Side-chain swaps in a nanobody against a KTSC domain-containing protein

The site on this KTSC domain-containing protein posed a mixed chemical problem. A helix, a loop and a strand presented nonpolar side chains among charged groups and exposed backbone, so a binder had to cover the greasy surface while compensating any polar atoms it cut off from water.

Target sequence: MNPIDLVVTVCALLSPATCEEQHLVFNYAGSPTQCAMAAPPYIAQWVGDHPKWQAVRWRCEYPHPNDKA

Starting nanobody: QVQLQESGGGLVQPGGSLRLSCAASGFTFNIVKMSWVRQAPGEGREWVSSIVWSDGKEYYDDSVKGRFTIARDNVKNTLYLLMDSLKSDDTAVYYCTTTVGNPARKELDPVWGQGTQVTVSS

Here is the predicted structure of the unmutated complex.
């Protein structure tokens, strides 16, 4: 398995112009395309834990070596 | 395309109860979470409650815990808000909202209903 980065753009429910990218990095056996098709359950877990935020788009990609600020 | 229609609002005395409904029409695919949001006259919008569609987990703002219950009907694609012990501070227009889309596009678009008025007068 290789690490994969599920990148979710989330925006504040009550301030839709306020958006962030959330990185959900985990080990995954499939391709980024397969990850993107299977993402909704993972996104649902995050938005359930964060009731005042909504997901507006996502992608999966292989993590960058320096995926820090 | 998805449309949301709220109903069930009205005028009620303090301590009264109402049940709001939010009917989703069109097609409803990949609904992740549905929410109730309210807006009192002259105020900003305030989140009230949410339900995660896949597992039914419910979330409430502290101001409504123990008084309001969110519920869903997966067969009718309808969201409910059961409001009990209503107070004048609950007077507002109540909106339901969600995001809808297609996983192949990896996008979810916000959808809002038109709102239903709840008035609690002493």
């Amino acid at each position: 398995m290789n690490p994969i980065d599920l990148v979710v753009t989330v925006c504040a429910l009550l301030s839709p112009a306020t958006c962030e990218e959330q990185h959900l990095v985990f080990n995954y056996a499939g391709s980024p395309t397969q990850c993107a098709m299977a993402a909704p359950p993972y996104i649902a877990q995050w938005v359930g834990d964060h009731p005042k935020w909504q997901a507006v788009r996502w992608r999966c990609e292989y993590p960058h070596p320096n995926d820090k600020a | 395309q998805v449309q949301l229609q709220e109903s069930g609002g009205g005028l009620v005395q303090p301590g009264g109860s109402l049940r709001l409904s939010c009917a989703a029409s069109g097609f409803t695919f990949n609904i992740v979470k549905m929410s109730w949001v309210r807006q009192a006259p002259g105020e900003g919008r305030e989140w009230v409650s949410s339900i995660v569609w896949s597992d039914g987990k419910e979330y409430y703002d502290d101001s409504v815990k123990g008084r309001f219950t969110i519920a869903r009907d997966n067969v009718k694609n309808t969201l409910y808000l059961l409001m009990d012990s209503l107070k004048s501070d609950d007077t507002a227009v109540y909106y339901c909202t969600t995001t809808v889309g297609n996983p192949a596009r990896k996008e979810l678009d916000p959808v809002w209903g038109q709102g239903t008025q709840v008035t609690v007068s002493s």

All structures here were computer models, and the binding outcomes were predicted from them rather than measured. Residues were numbered sequentially along each chain, not by an antibody scheme, and every swap was made in the binder.

1. S35W came out behind the starting design in the prediction. S35, in CDR1, had made no steady contact with the target, and with tryptophan the binder could not be placed reliably. There may have been too little room for so large a ring.

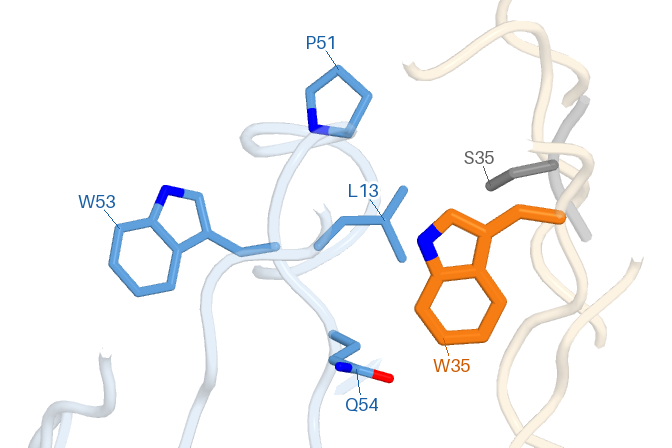
S35W, with the old side chain in gray, the new one in orange and target L13, P51, W53 and Q54 in blue. These views use one predicted model apiece and draw its polar contacts as dashes; the discussion ignores those that don't recur across predictions.

2. K106W left predicted binding essentially unchanged. In CDR3, K106 had rested against target A36 and W58 and formed a backbone-to-backbone hydrogen bond with W58. Tryptophan preserved these contacts and added target M37 to no clear benefit, so lysine stayed. A positive charge seemed unnecessary here.

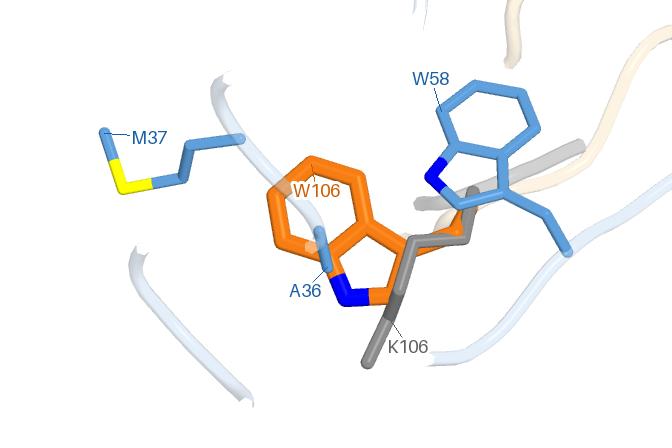
K106W beside target A36, M37 and W58.

3. K33W/K106R was predicted to bind more weakly. K33, in CDR1, had hydrogen-bonded to the backbone of target V47, P51 and W53, an arrangement tryptophan would struggle to reproduce. That was a plausible cause, but the modelled complex was uncertain and the two swaps could not be separated.

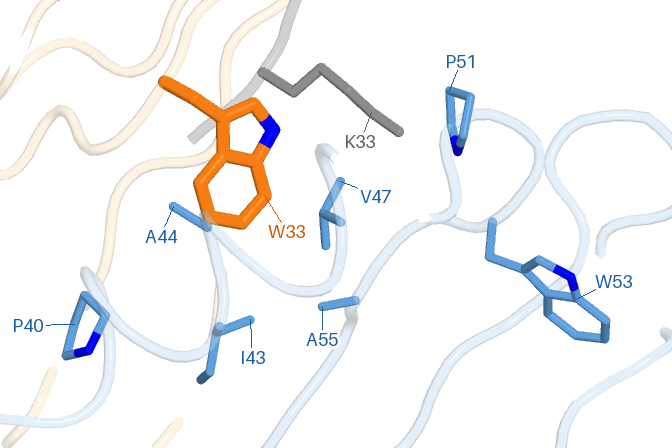
K33W among target residues including V47, P51 and W53.

4. P103L/L108Y improved predicted binding and became the best design so far. In CDR3, P103 had touched only target P40, whereas leucine also reached M37 and W58. Tyrosine kept L108's contacts with target A55, V56 and W58, including the backbone hydrogen bond to V56, and added I43. Binder V52 also settled against target G48. Broader nonpolar coverage probably helped, though neither swap could take sole credit.

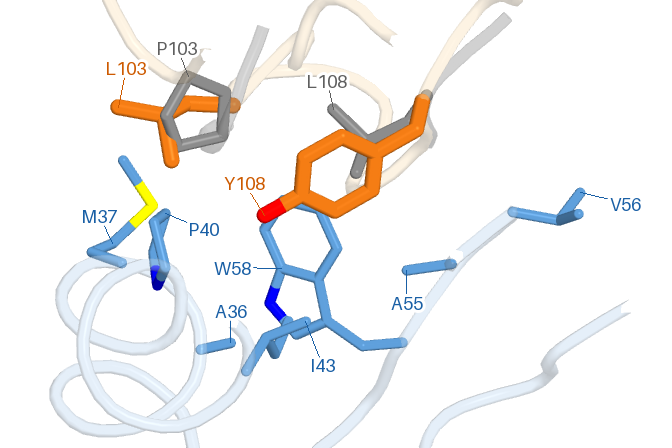
P103L/L108Y with target M37, P40, I43, A55, V56 and W58.

5. K106E/Y108R fell far behind that design in the prediction. Both positions had lain against target W58 and paired with the backbone of its strand, and the variant had no dependable bound arrangement. Reversing one charge while bringing another into a nonpolar patch may have disrupted this segment.

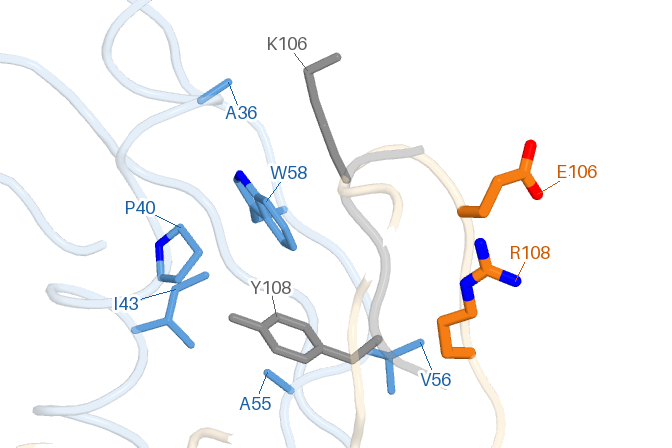
K106E/Y108R laid onto the earlier design's pose, near target A36, I43, V56 and W58.

6. Y108I sharply reduced predicted binding. Isoleucine touched the same target residues as tyrosine and kept the bond to target V56, although binder K33 lost a hydrogen bond to the backbone of target H50. The contacts hardly explained so large a drop. Perhaps a short, branched side chain filled the space less well than a flat ring.

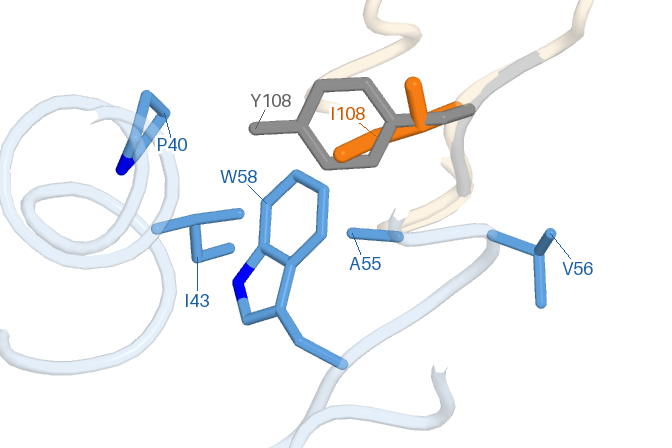
Y108I against target I43, A55, V56 and W58.

7. K106P/E107R was predicted to be damaging. Proline retained the backbone bond with target W58 but gave up A36, and binder L103 lost its contacts with target M37, P40 and W58. At 107, a positive side chain replaced a negative one against target R57. Either loop distortion or charge repulsion could have contributed.

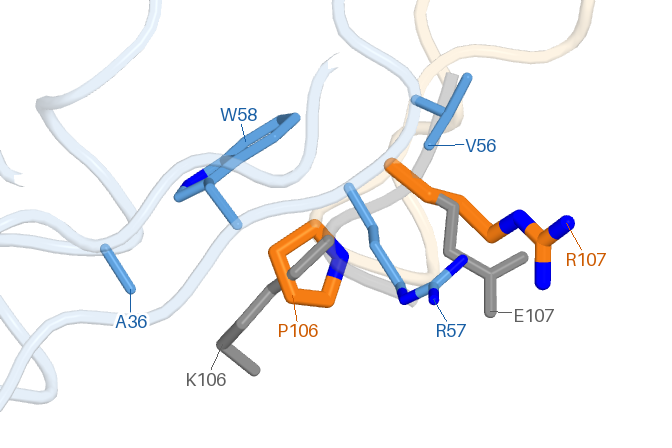
K106P/E107R near target A36, R57 and W58.

8. V52R/G101P came out ahead in the prediction, and both swaps were carried forward. In CDR2, arginine kept valine's contact with target G48 and added a salt bridge to D49. In CDR3, proline met target P40 and W58 where glycine had lacked a steady partner, and it may also have stiffened the loop. Together these changes apparently outweighed the loss of binder K33's hydrogen bond to target V47.

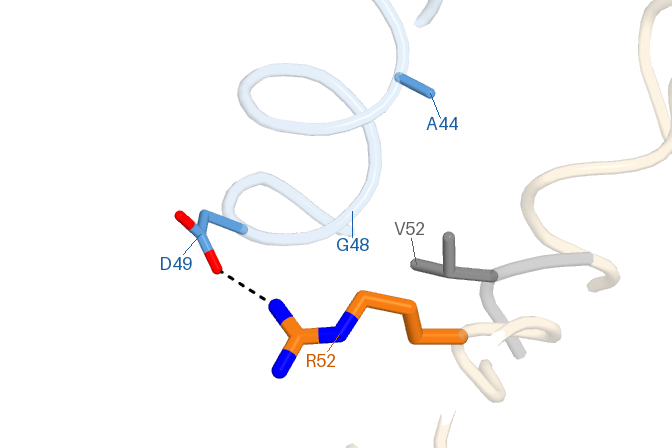
V52R with target A44, G48 and D49.

9. Y108F was predicted to be tolerated, with no clear gain, so tyrosine stayed. Phenylalanine made the same contacts with target I43, A55, V56 and W58. Set beside Y108I, this suggested that the aromatic ring mattered and the hydroxyl added little.

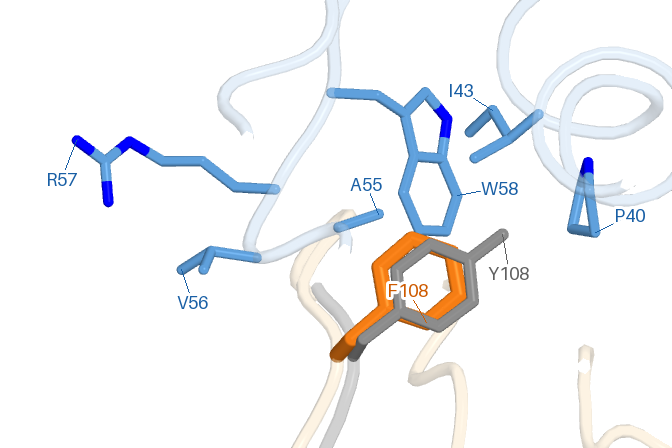
Y108F against target I43, A55, V56 and W58.

10. K106G/E107R was much less likely to bind, by the model. Glycine kept the backbone bond to target W58 but had no side chain to cover A36 and W58, while binder R107 sat against target R57. Lost packing, a looser loop and neighbouring positive charges were all possible costs.

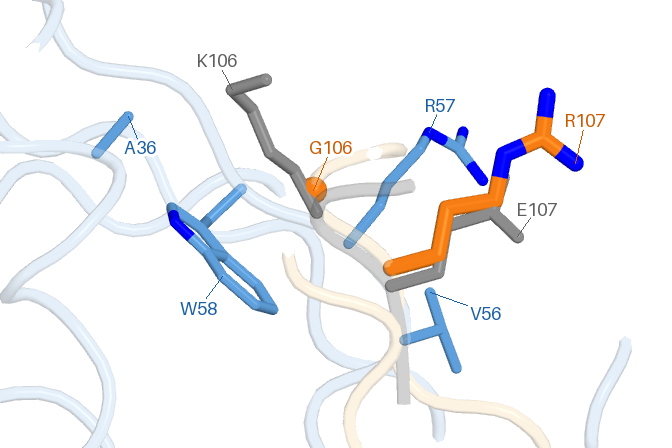
K106G/E107R near target A36, R57 and W58.

11. S50F reduced predicted binding. S50, in CDR2, had only grazed target P51. Phenylalanine pressed on both G48 and P51 of the target, but binder K33 lost its bond to the backbone of target H50. The ring may have gained its contacts by crowding a neighbouring interaction.

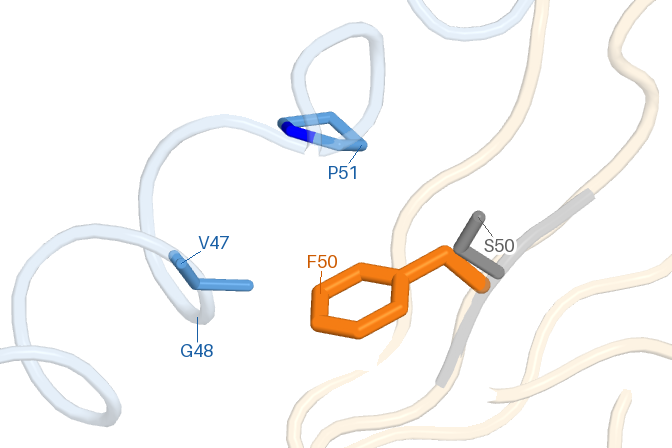
S50F beside target V47, G48 and P51.

12. P101L/K106P was predicted to bind far more weakly. Leucine traded target P40 for I43, while proline lost the backbone bond with target W58 and merely brushed the strand. Binder L103 left target P40, and binder Y108 left target I43 and A55. Although binder K33 regained its bond to target V47, much of CDR3 appeared to have been unseated.

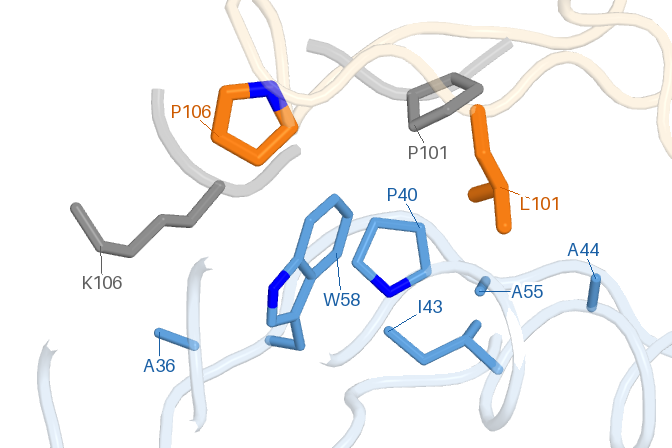
P101L/K106P with target A36, P40, I43 and W58.

13. E107R on its own came out behind in the prediction. Glutamate had offered an opposite charge to target R57, whereas arginine brought a like charge close. Repulsion was the likely cost, and a restored bond from binder K33 to target V47 did not offset it. The larger drop in design 10 implied that K106G had done additional harm.

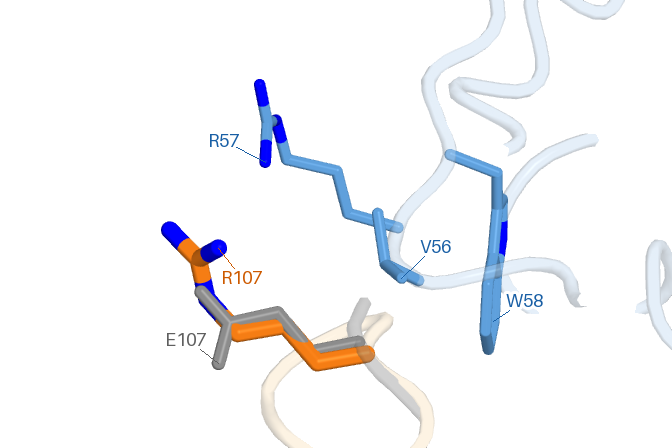
E107R beside target V56, R57 and W58.

14. S50L/P101A was less likely to bind, by the model. Leucine made firmer contact with target P51, but alanine lost target P40 and scarcely reached W58. Binder K33 lost its bonds to target H50 and P51, and binder W47 left target K52, although binder R52 gained a hydrogen bond to the backbone of target Q45. Excess bulk at 50, thinner packing at 101, or both could have been responsible.

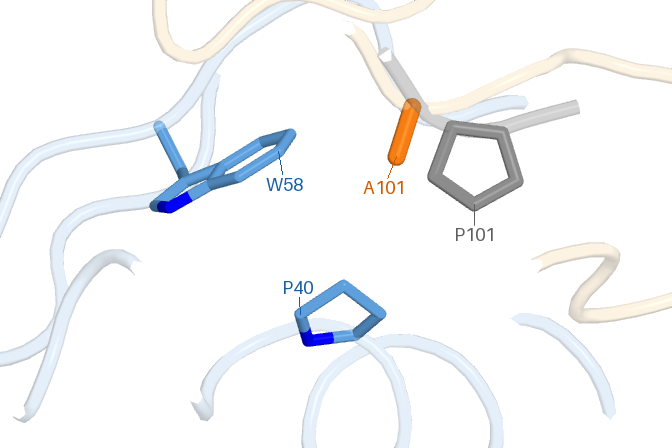
P101A near target P40 and W58.

15. K106P/Y108F was predicted to be severely damaging. Phenylalanine preserved tyrosine's contacts, but proline lost target A36, and binder L103 came away from target P40 and W58. Added hydrogen bonds from binder K33 to target V47 and binder Y59 to target D49 did not compensate. Since Y108F alone had been tolerated, proline was the likely cause, perhaps by reshaping the loop.

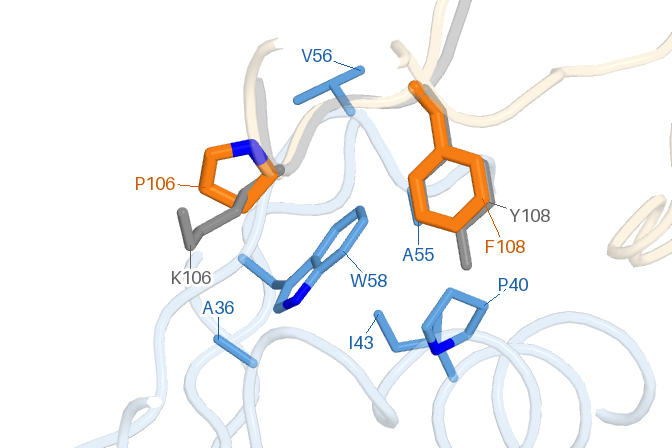
K106P/Y108F with target A36, P40, I43, V56 and W58.

16. S50T was predicted to bind more tightly and became the best design so far. Threonine rested against target P51, which serine had only skimmed, and binder K33 exchanged its bond to the backbone of target P51 for one to V47. An extra methyl group seemed to fill a gap too small for phenylalanine, and possibly for leucine.

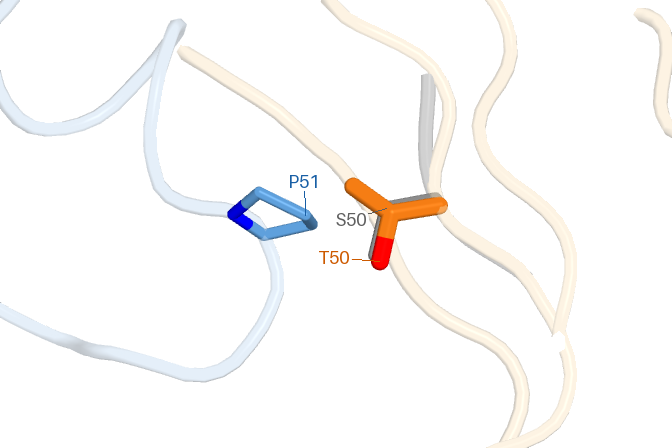
S50T beside target P51.

17. R105G reduced predicted binding. Neither residue made lasting contact with the target, so the contacts offered no explanation. Glycine may have made CDR3 more flexible and costlier to hold in its bound shape.

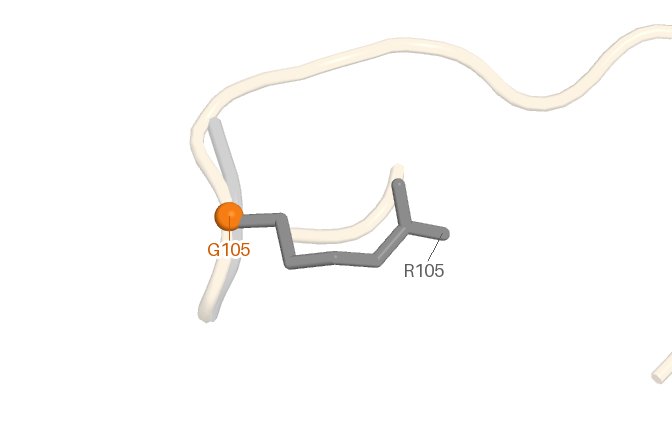
R105G, with no target residue close enough to be drawn.

18. T50S/K106G came out far behind in the prediction. Serine gave up the close fit to target P51, and glycine lost the packing against target A36 and W58 while keeping the backbone bond. Binder K33 regained its bond to target P51 and binder Y59 its packing against target G48, but these apparently could not make up for trimming both side chains.

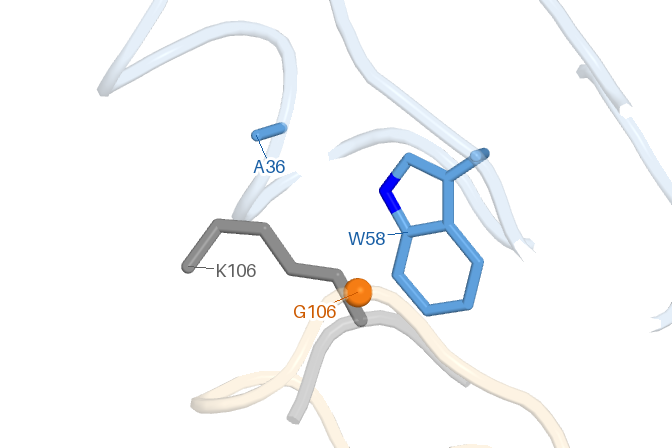
K106G near target A36 and W58.

19. Y59K/P101Q was predicted to bind much more weakly. In CDR2, lysine still touched target P51 but lost tyrosine's hydrogen bond to the backbone of G48. Glutamine still touched target P40 but lacked proline's rigidity, and binder V32 lost contact with target V47. Either swap could have driven the decline.

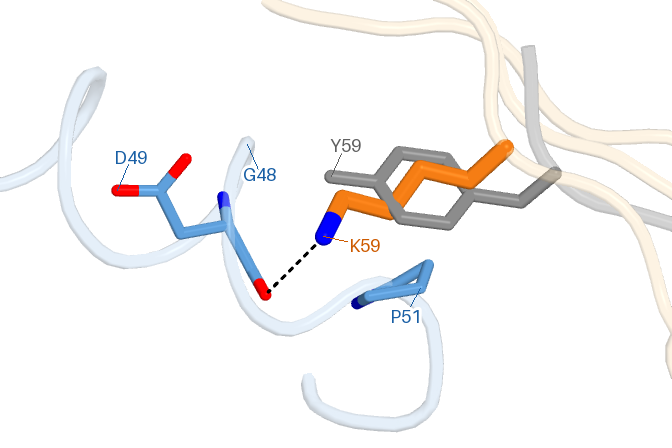
Y59K beside target G48, D49 and P51.

The best design overall was design 16, which carried S50T/V52R/G101P/P103L/L108Y. It came out far ahead of the start in the prediction, with a confidently modelled interface.

Final sequence: QVQLQESGGGLVQPGGSLRLSCAASGFTFNIVKMSWVRQAPGEGREWVSTIRWSDGKEYYDDSVKGRFTIARDNVKNTLYLLMDSLKSDDTAVYYCTTTVPNLARKEYDPVWGQGTQVTVSS

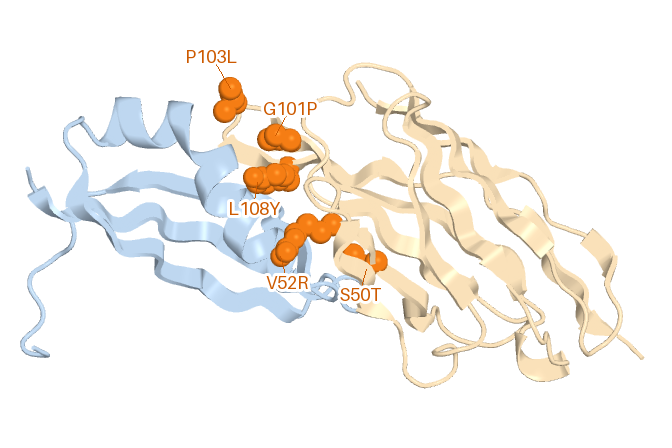
The whole final complex, with the target in pale blue, the binder in pale orange and side chains that differ from the start as orange spheres.

The predictions favored a CDR3 that paired with the backbone of target V56 and W58 and covered the nonpolar surface beside it. That meant an aromatic ring at binder 108, a substantial side chain such as lysine or tryptophan at 106, and glutamate at 107 facing target R57. Binder P101 and L103 covered target P40, though each had arrived with another swap.

Around the end of the target helix, the favored design used binder K33 and Y59 to hydrogen-bond to backbone, a small threonine at 50 against target P51, and binder R52, also introduced in a pair, opposite target D49. Framework residues added packing, with binder V37 and R45 on target L14 and binder W47 on target P51 and K52. The predictions argued against bulky rings at binder 35 and 50, glycine at 105 or 106, proline at 106, arginine at 107 and loss of the ring at 108.